Researcher: The target is the hydrogenase transcriptional regulatory protein hupR1 from Planctomycetia, possibly just one domain of it: MTSRILFVDDEGIVLKSLNRALSTTYDITTAYSAEEALGLLADQKFAVIVTDMRMPGGDGMWLIRKASEICSHCQFIVLTGNCDDATRENAMATGKVFAFLNKPCPIELLEEQIEKAIAARMEAYQV

The starting binder is a nanobody, numbered sequentially along its chain: QVQLQESGGGLVQAGGSLRLSCAASGNTRRTRPAGWYRQAPGKEREFVAAILGPGGTSYADSVKGRFTISRDNAKNTVYLQMNSLKPEDTAVYYCASATFDYWGQGTQVTVSS

Here is the predicted structure of the unmutated complex.
């Protein structure tokens, strides 16, 4: 099964590493900013969005809030470096974050969470 | 473009079995069938089963232990083996991609008592 995944991170080396590790399993699209990601979400559907929290301009929290206005079924995985407990709690309180993961993250764990998020999205889909 | 085509529906007696197929054609690298949904008359379309990337599966509680989803990657085909069928399984069965961009046209399953 090839699912469409959006990776959002302002660090190109992170995006290149994730694409290299996962592109044989998923159809990967990358964005370097929250604003770029939101533009893609307006035009395309993704099974899961994996985003960093700390980015210049709009951060991951801004992206989650804005994307939720245009995509009721959007599911997020946060993949970020050190961040405080308040930031984590605020992200989880949106109800849109399936998992909150720290960098570095073993690729097997990230893949497992992506698969669980896809299953949750498919189980929750109403036509 | 991707097209999904269901087959294998029909009339069967309660306790019987059917196997549904969903074949994908077109640019299947980007989109493959990932799950089955069903819609009974007068009801909303509901989730039945999904097949996940690394071989994981998920089932609605109402079909667990009776239905099995599987995949043949060489044929770009997803299957739903339906055993111990009940009249409440009567519905149009649809296959869909994980992004919900592509749906099959549906295949009728009718289970008589």
């Amino acid at each position: 099964m090839t699912s469409r995944i959006l990776f959002v991170d302002d660090e190109g080396i992170v995006l290149k590493s994730l694409n290299r590790a996962l592109s044989t399993t998923y159809d990967i699209t990358t964005a370097y900013s929250a604003e770029e990601a939101l533009g893609l979400l307006a035009d395309q559907k993704f099974a899961v969005i994996v985003t960093d929290m700390r980015m210049p301009g709009g951060d991951g929290m801004w992206l989650i809030r804005k994307a939720s206005e245009i995509c009721s079924h959007c599911q997020f995985i946060v993949l970020t470096g050190n961040c405080d407990d308040a930031t984590r709690e605020n992200a989880m309180a949106t109800g849109k974050v399936f998992a909150f993961l720290n960098k570095p993250c073993p690729i097997e764990l990230l893949e497992e969470q992506i698969e669980k998020a896809i299953a949750a999205r498919m189980e929750a889909y109403q036509v | 473009q991707v097209q999904l085509q269901e087959s294998g529906g029909g009339l069967v007696q309660a306790g019987g079995s059917l196997r549904l197929s969903c074949a994908a054609s077109g640019n299947t690298r980007r989109t493959r069938p990932a799950g089955w949904y069903r819609q009974a008359p007068g009801k909303e379309r509901e989730f039945v089963a999904a097949i996940l990337g690394p071989g994981g599966t998920s089932y609605a509680d109402s079909v667990k232990g009776r239905f099995t989803i599987s995949r043949d990657n060489a044929k770009n085909t997803v299957y739903l083996q339906m055993n111990s069928l009940k009249p409440e399984d009567t519905a149009v069965y649809y296959c869909a991609s994980a992004t919900f961009d592509y749906w099959g046209q549906g295949t009728q399953v009718t289970v008589s008592s």

How does it sit?

Modeller: All structures and binding outcomes here come from computation, not measurement. The nanobody lies against the target's C-terminal helix and tail. Binder A34, Y37, F47, A50 and F100 surround target M122, while CDR2 runs along the helix toward target E111. CDR1 meets the target's N-terminus and D27, and CDR3 reaches its R4 and K45. This design is our initial reference.

Researcher: The first trial is F100V, in CDR3. What happens?

Modeller: It is predicted to be harmless. Phenylalanine lies against target R121, M122 and Y125, whereas valine reaches only Y125. The full ring seems dispensable here, but with no gain, the reference stays.

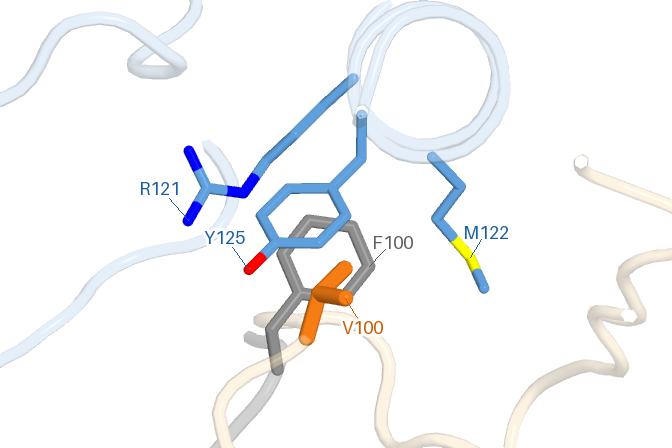
F100V beside target R121, M122 and Y125, with the old side chain gray, the new one orange and target residues blue. These views use one predicted model apiece and draw its polar contacts as dashes; the text goes by what most predictions agree on, which may be fewer bonds.

Researcher: What about A50I with S58D, both in CDR2?

Modeller: The pair is disfavored by the calculation, which finds no reliable pose. In the reference, A50 touches target M122 and S58 hydrogen-bonds to target E123. Isoleucine may crowd the methionine, or aspartate may repel the glutamate.

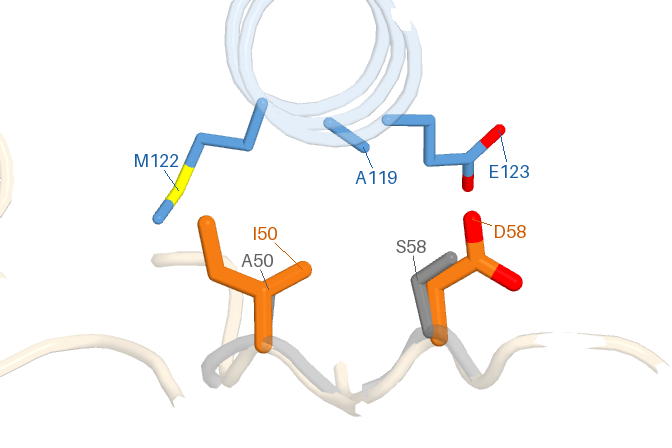
A50I and S58D overlaid on the reference pose, near target M122 and E123.

Researcher: And G35I, in CDR1?

Modeller: That variant is less likely to bind, by the model, and its placement becomes uncertain. Glycine only grazes target M122, so there is probably too little room for a branched side chain.

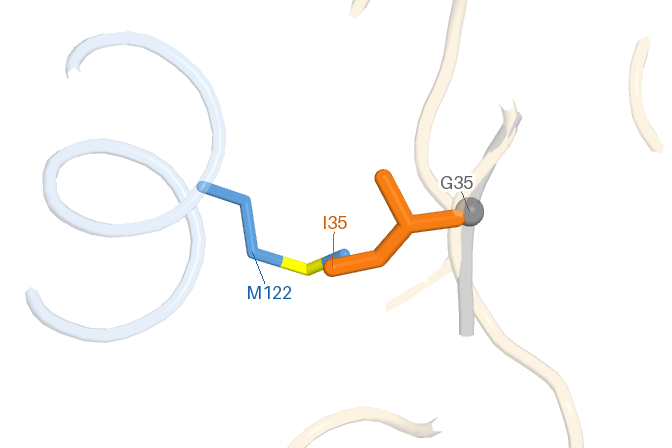
G35I overlaid on the reference pose, near target M122.

Researcher: How does L52N in CDR2 fare?

Modeller: It is a predicted loss. Leucine rests on target A119, and with asparagine no dependable pose emerges. A polar amide is likely a poor cover for this nonpolar part of the helix.

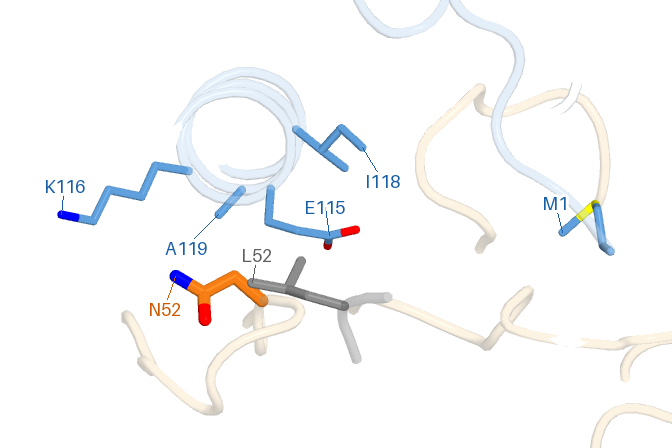
L52N with target E115, I118 and A119.

Researcher: Suppose R30K in CDR1 comes with L52I.

Modeller: The calculation is indifferent, so the reference stands. Lysine gives up arginine's salt bridge to target D27 and only brushes that region. Isoleucine keeps target A119 and adds E115 and I118. The effects could cancel, or both could be small.

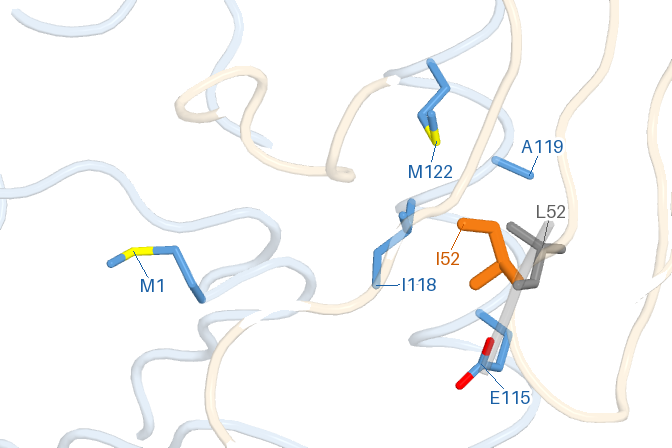
L52I with target E115, I118, A119 and M122.

Researcher: What do T99I and D101R do in CDR3?

Modeller: Together they are predicted to be harmful, leaving the complex poorly defined. T99 originally touches target R4, and D101 touches target K45. Bringing arginine toward these positive residues could be the trouble, though isoleucine may contribute.

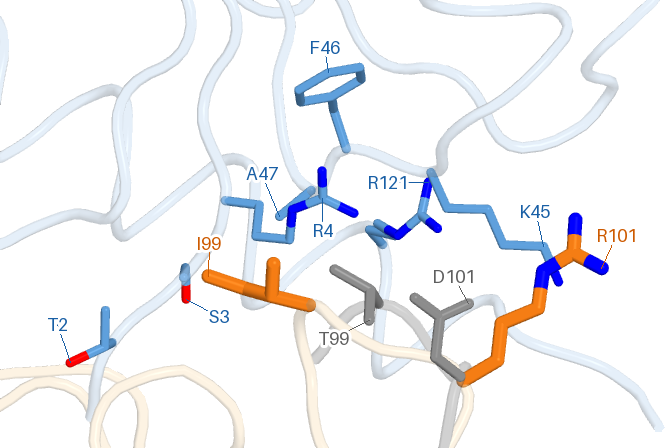
T99I and D101R overlaid on the reference pose, near target R4 and K45.

Researcher: Take A50Y with F100L.

Modeller: Binding becomes less likely, by the model, with no trustworthy pose. Both original residues contact target M122. Since valine is tolerated at 100, I suspect the bulky tyrosine at 50, but this trial does not separate them.

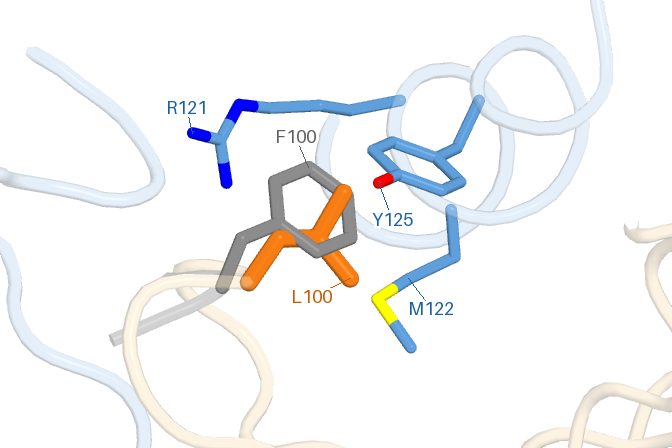
F100L with target R121, M122 and Y125.

Researcher: What if L52N is paired with S58L?

Modeller: The calculation disfavors it and cannot settle on a pose. Asparagine replaces the leucine on target A119, and the new leucine lacks serine's hydroxyl for target E123. L52N is already a predicted loss alone, so we learn little about 58.

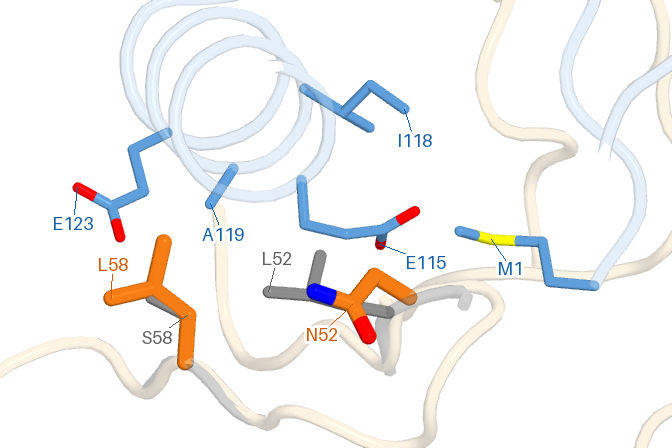
L52N and S58L overlaid on the reference pose, near target A119 and E123.

Researcher: How about L52Y and P54G in CDR2?

Modeller: The prediction is essentially unchanged, and so is the reference. Tyrosine spreads across target I118, A119 and M122. Glycine trades proline's packing on target E111 and E115 for a backbone hydrogen bond to E115, while binder R30 loses its salt bridge. Position 52 evidently can hold a ring, at least alongside this glycine.

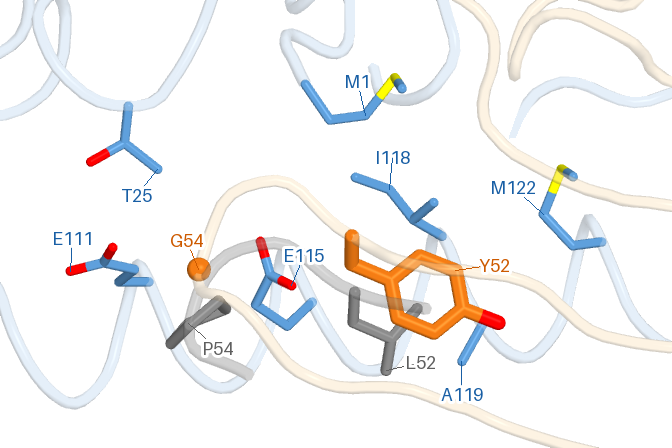
L52Y and P54G with target E111, E115, I118, A119 and M122.

Researcher: And L52D with G53P?

Modeller: A predicted loss, without a credible pose. Aspartate puts charge where leucine covers target A119, near the acidic E115. Proline has no amide hydrogen and restricts the loop, so it may also break G53's backbone bond to target E115.

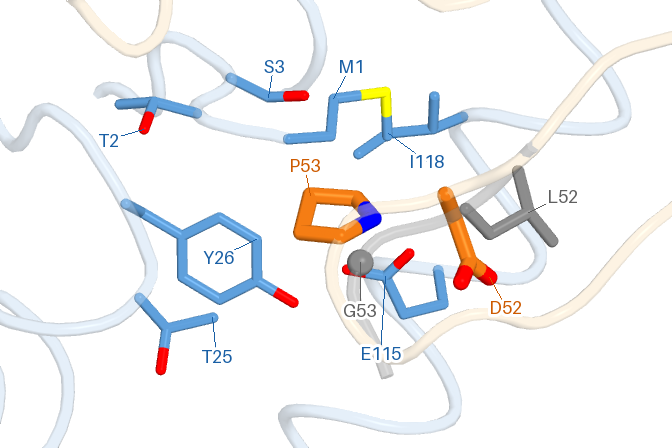
L52D and G53P overlaid on the reference pose, near target E115 and I118.

Researcher: What comes of L52R with S58E?

Modeller: They are predicted to be harmful, and the docking is unresolved. Arginine brings charge to the patch around target A119, while glutamate replaces a hydrogen-bond partner of target E123 with a like charge. Either could be responsible.

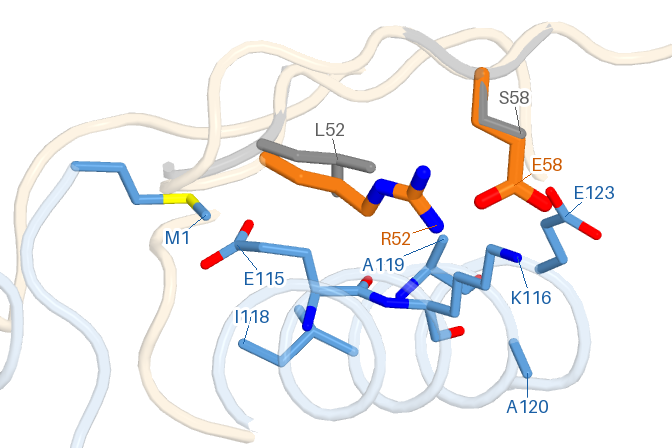
L52R and S58E overlaid on the reference pose, near target A119 and E123.

Researcher: What does P54L do alone?

Modeller: It brings a large predicted gain and becomes the reference. Leucine keeps proline's contacts with target E111 and E115, reaches target T25, and frees a backbone amide to bond with E115. Binder T99 also gains contact with target F46 and a backbone bond to R121. Glycine makes the E115 bond too, without a gain in its pairing, so leucine's reach probably matters.

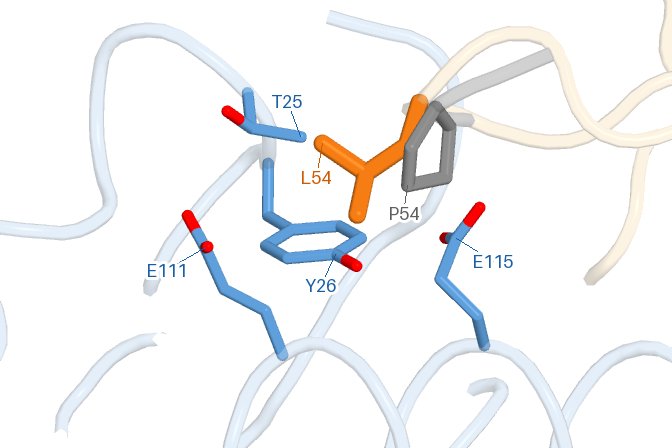
P54L with target T25, Y26, E111 and E115.

Researcher: From that reference, what about L54D and S58P?

Modeller: The variant is far less likely to bind, by the model. Aspartate loses target T25, E111 and the backbone bond, and sets its negative charge beside target E115. Proline touches target E123 without serine's hydrogen bond, and binder L52 loses contact with target E115 and I118. Repulsion and lost packing plausibly add up.

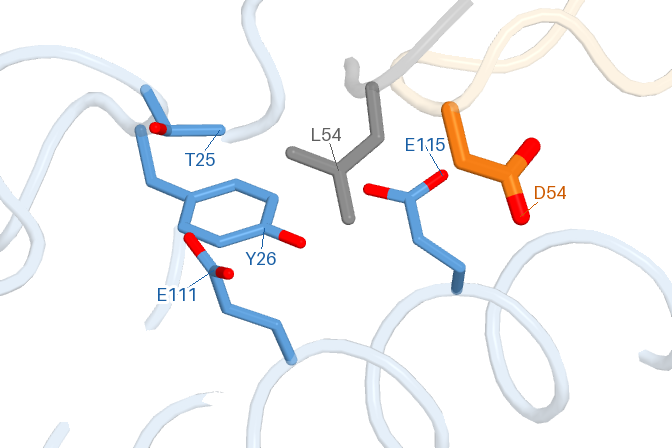
L54D with target T25, E111 and E115.

Researcher: And R30S with D101L?

Modeller: These are disfavored by the calculation. Serine still touches target D27 but cannot form arginine's salt bridge. Leucine still touches target K45 but offers no complementary charge, and binder T99 loses target F46. The blame cannot be divided.

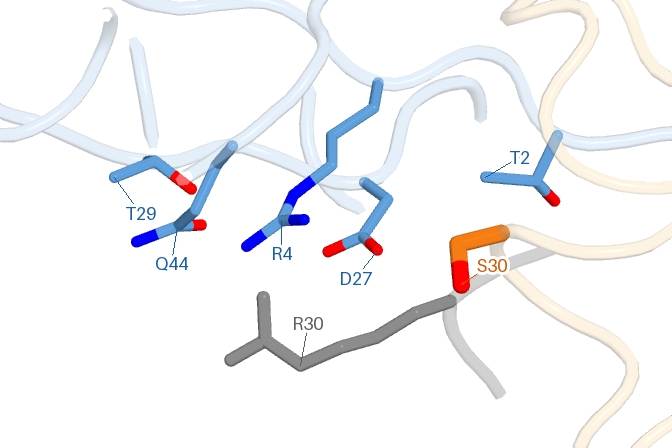
R30S with target T2, R4 and D27.

Researcher: How does R30K do with L54I?

Modeller: It comes out as a predicted loss. Lysine again forfeits the salt bridge to target D27. Isoleucine retains the packing and backbone bond with target E115 but misses T25 and E111. As R30K appears in an earlier neutral pair, the side chain's shape at 54 is the likelier cause.

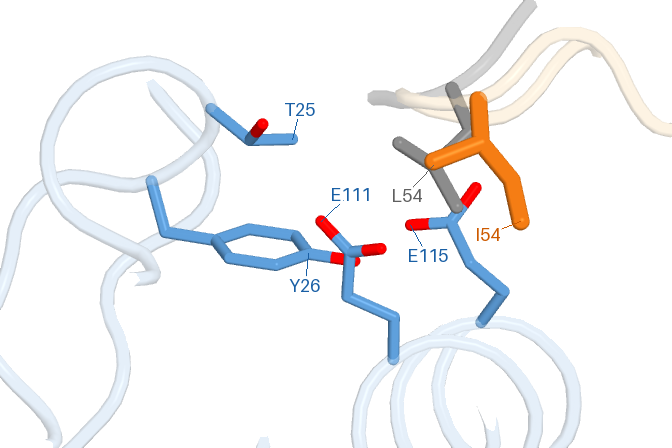
L54I with target T25, E111 and E115.

Researcher: Consider R32A in CDR1 with G53S in CDR2.

Modeller: The pair is predicted to be helpful and is carried forward as the reference. Alanine keeps target M1 but releases T2. Serine preserves the backbone bond to target E115 and adds contact with Y26. Binder R30 loses its salt bridge and A34 leaves target M122, but binder R29 now lies on target T25 and bonds to the backbone of T24 and Y26. That rearrangement may explain the gain, whichever mutation drives it.

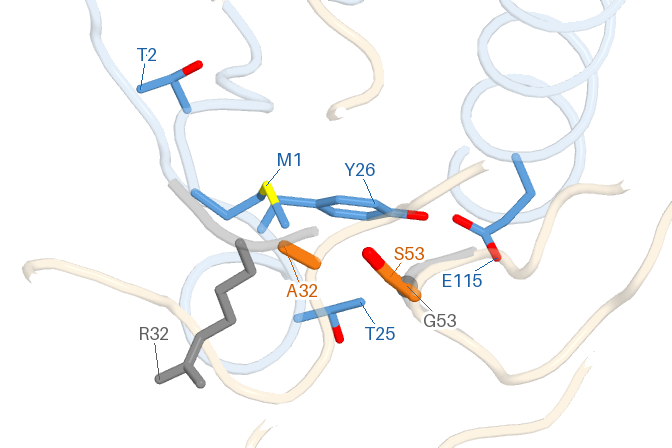
G53S and R32A with target M1, T2, Y26 and E115.

Researcher: What about adding T28I in CDR1 and D101E in CDR3?

Modeller: The calculation favors this, making it the new reference. Threonine hardly reaches target M1, whereas isoleucine rests on target T2. Glutamate stays against target K45, though without aspartate's salt bridge. Binder S97 also meets target T2, and binder R29 meets target D27. Closer packing around the N-terminus may be the benefit, but neither mutation is isolated.

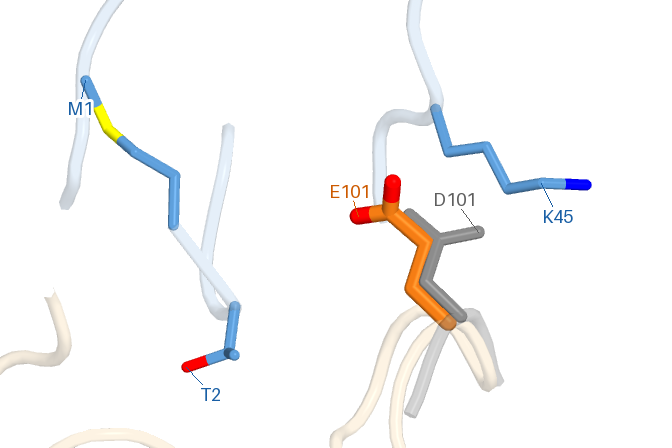
D101E with target M1, T2 and K45.

Researcher: And P33T in CDR1 with E101F?

Modeller: A large predicted loss. Proline sits on target S3 and I118, while threonine hydrogen-bonds to S3 and touches M122 instead of I118. Phenylalanine meets target K45 with no negative charge. The binder shifts, pulling I28 off target T2 and breaking R29's bonds to the backbone of target S23 and T24. Proline may help hold CDR1 in shape, though phenylalanine could also cause the shift.

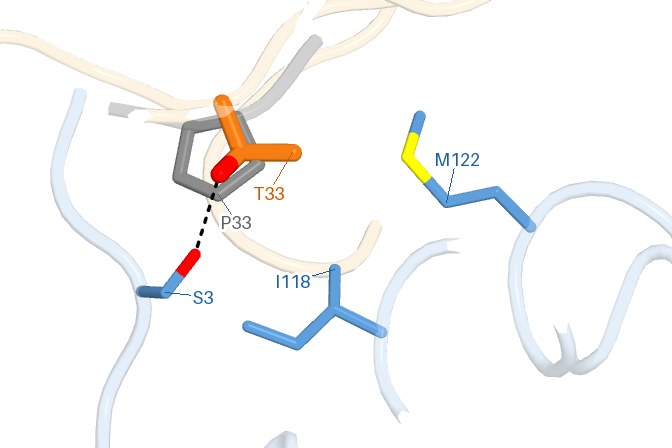
P33T with target S3, I118 and M122.

Researcher: What happens with A32K and S58G?

Modeller: They are strongly disfavored by the calculation. Lysine presses on target M1 and T2, where alanine makes only glancing contact with T2 and S3. Glycine loses the hydrogen bond to target E123. Binder I28 again leaves target T2, and R29 loses the same backbone bonds. A long side chain at 32 may displace CDR1, with the missing serine adding to the cost.

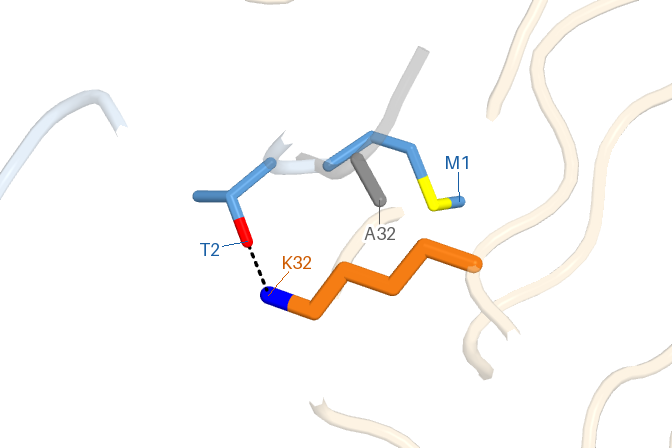
A32K near target M1 and T2, with the old binder overlaid on the new pose.

Researcher: Which design is best overall?

Modeller: The one carrying T28I, R32A, G53S, P54L and D101E. It is far more likely to bind than the start, by the model, and its interface is confidently predicted: QVQLQESGGGLVQAGGSLRLSCAASGNIRRTAPAGWYRQAPGKEREFVAAILSLGGTSYADSVKGRFTISRDNAKNTVYLQMNSLKPEDTAVYYCASATFEYWGQGTQVTVSS

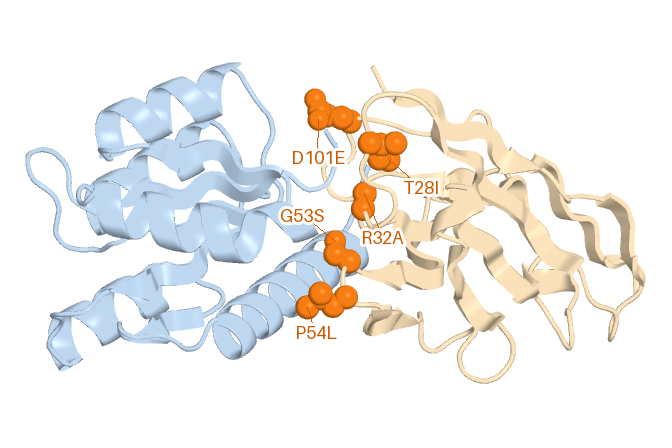
The final complex, with the target pale blue, the binder pale orange and side chains that differ from the start as orange spheres.

Researcher: So what does this target want from a binder?

Modeller: The predictions favor nonpolar cover for its C-terminal helix, secured by hydrogen bonds. The clearest preference is leucine at binder 54, spanning target T25, E111 and E115, with the backbone at 53 and 54 bonding to E115. Position 52 suits leucine, and apparently isoleucine or tyrosine, over target I118 and A119. Around target M122 and Y125, binder Y37, F47, F100 and W103 provide aromatic packing, although valine serves at 100, and the small G35 and A50 seem to leave needed room.

On more tentative evidence, they favor serine at binder 58 for target E123 and an acidic residue at 101 near target K45. In CDR1, the preferred arrangement has I28 on target T2, a small residue at 32, P33 on target S3 and I118, and R29 bonding to the target backbone and D27.

They argue against bulk at binder 35 and probably 50, asparagine or charge at 52, proline at 53, and acidic residues facing target E115 or E123. Apart from G35I and L52N, those warnings rest on paired mutations.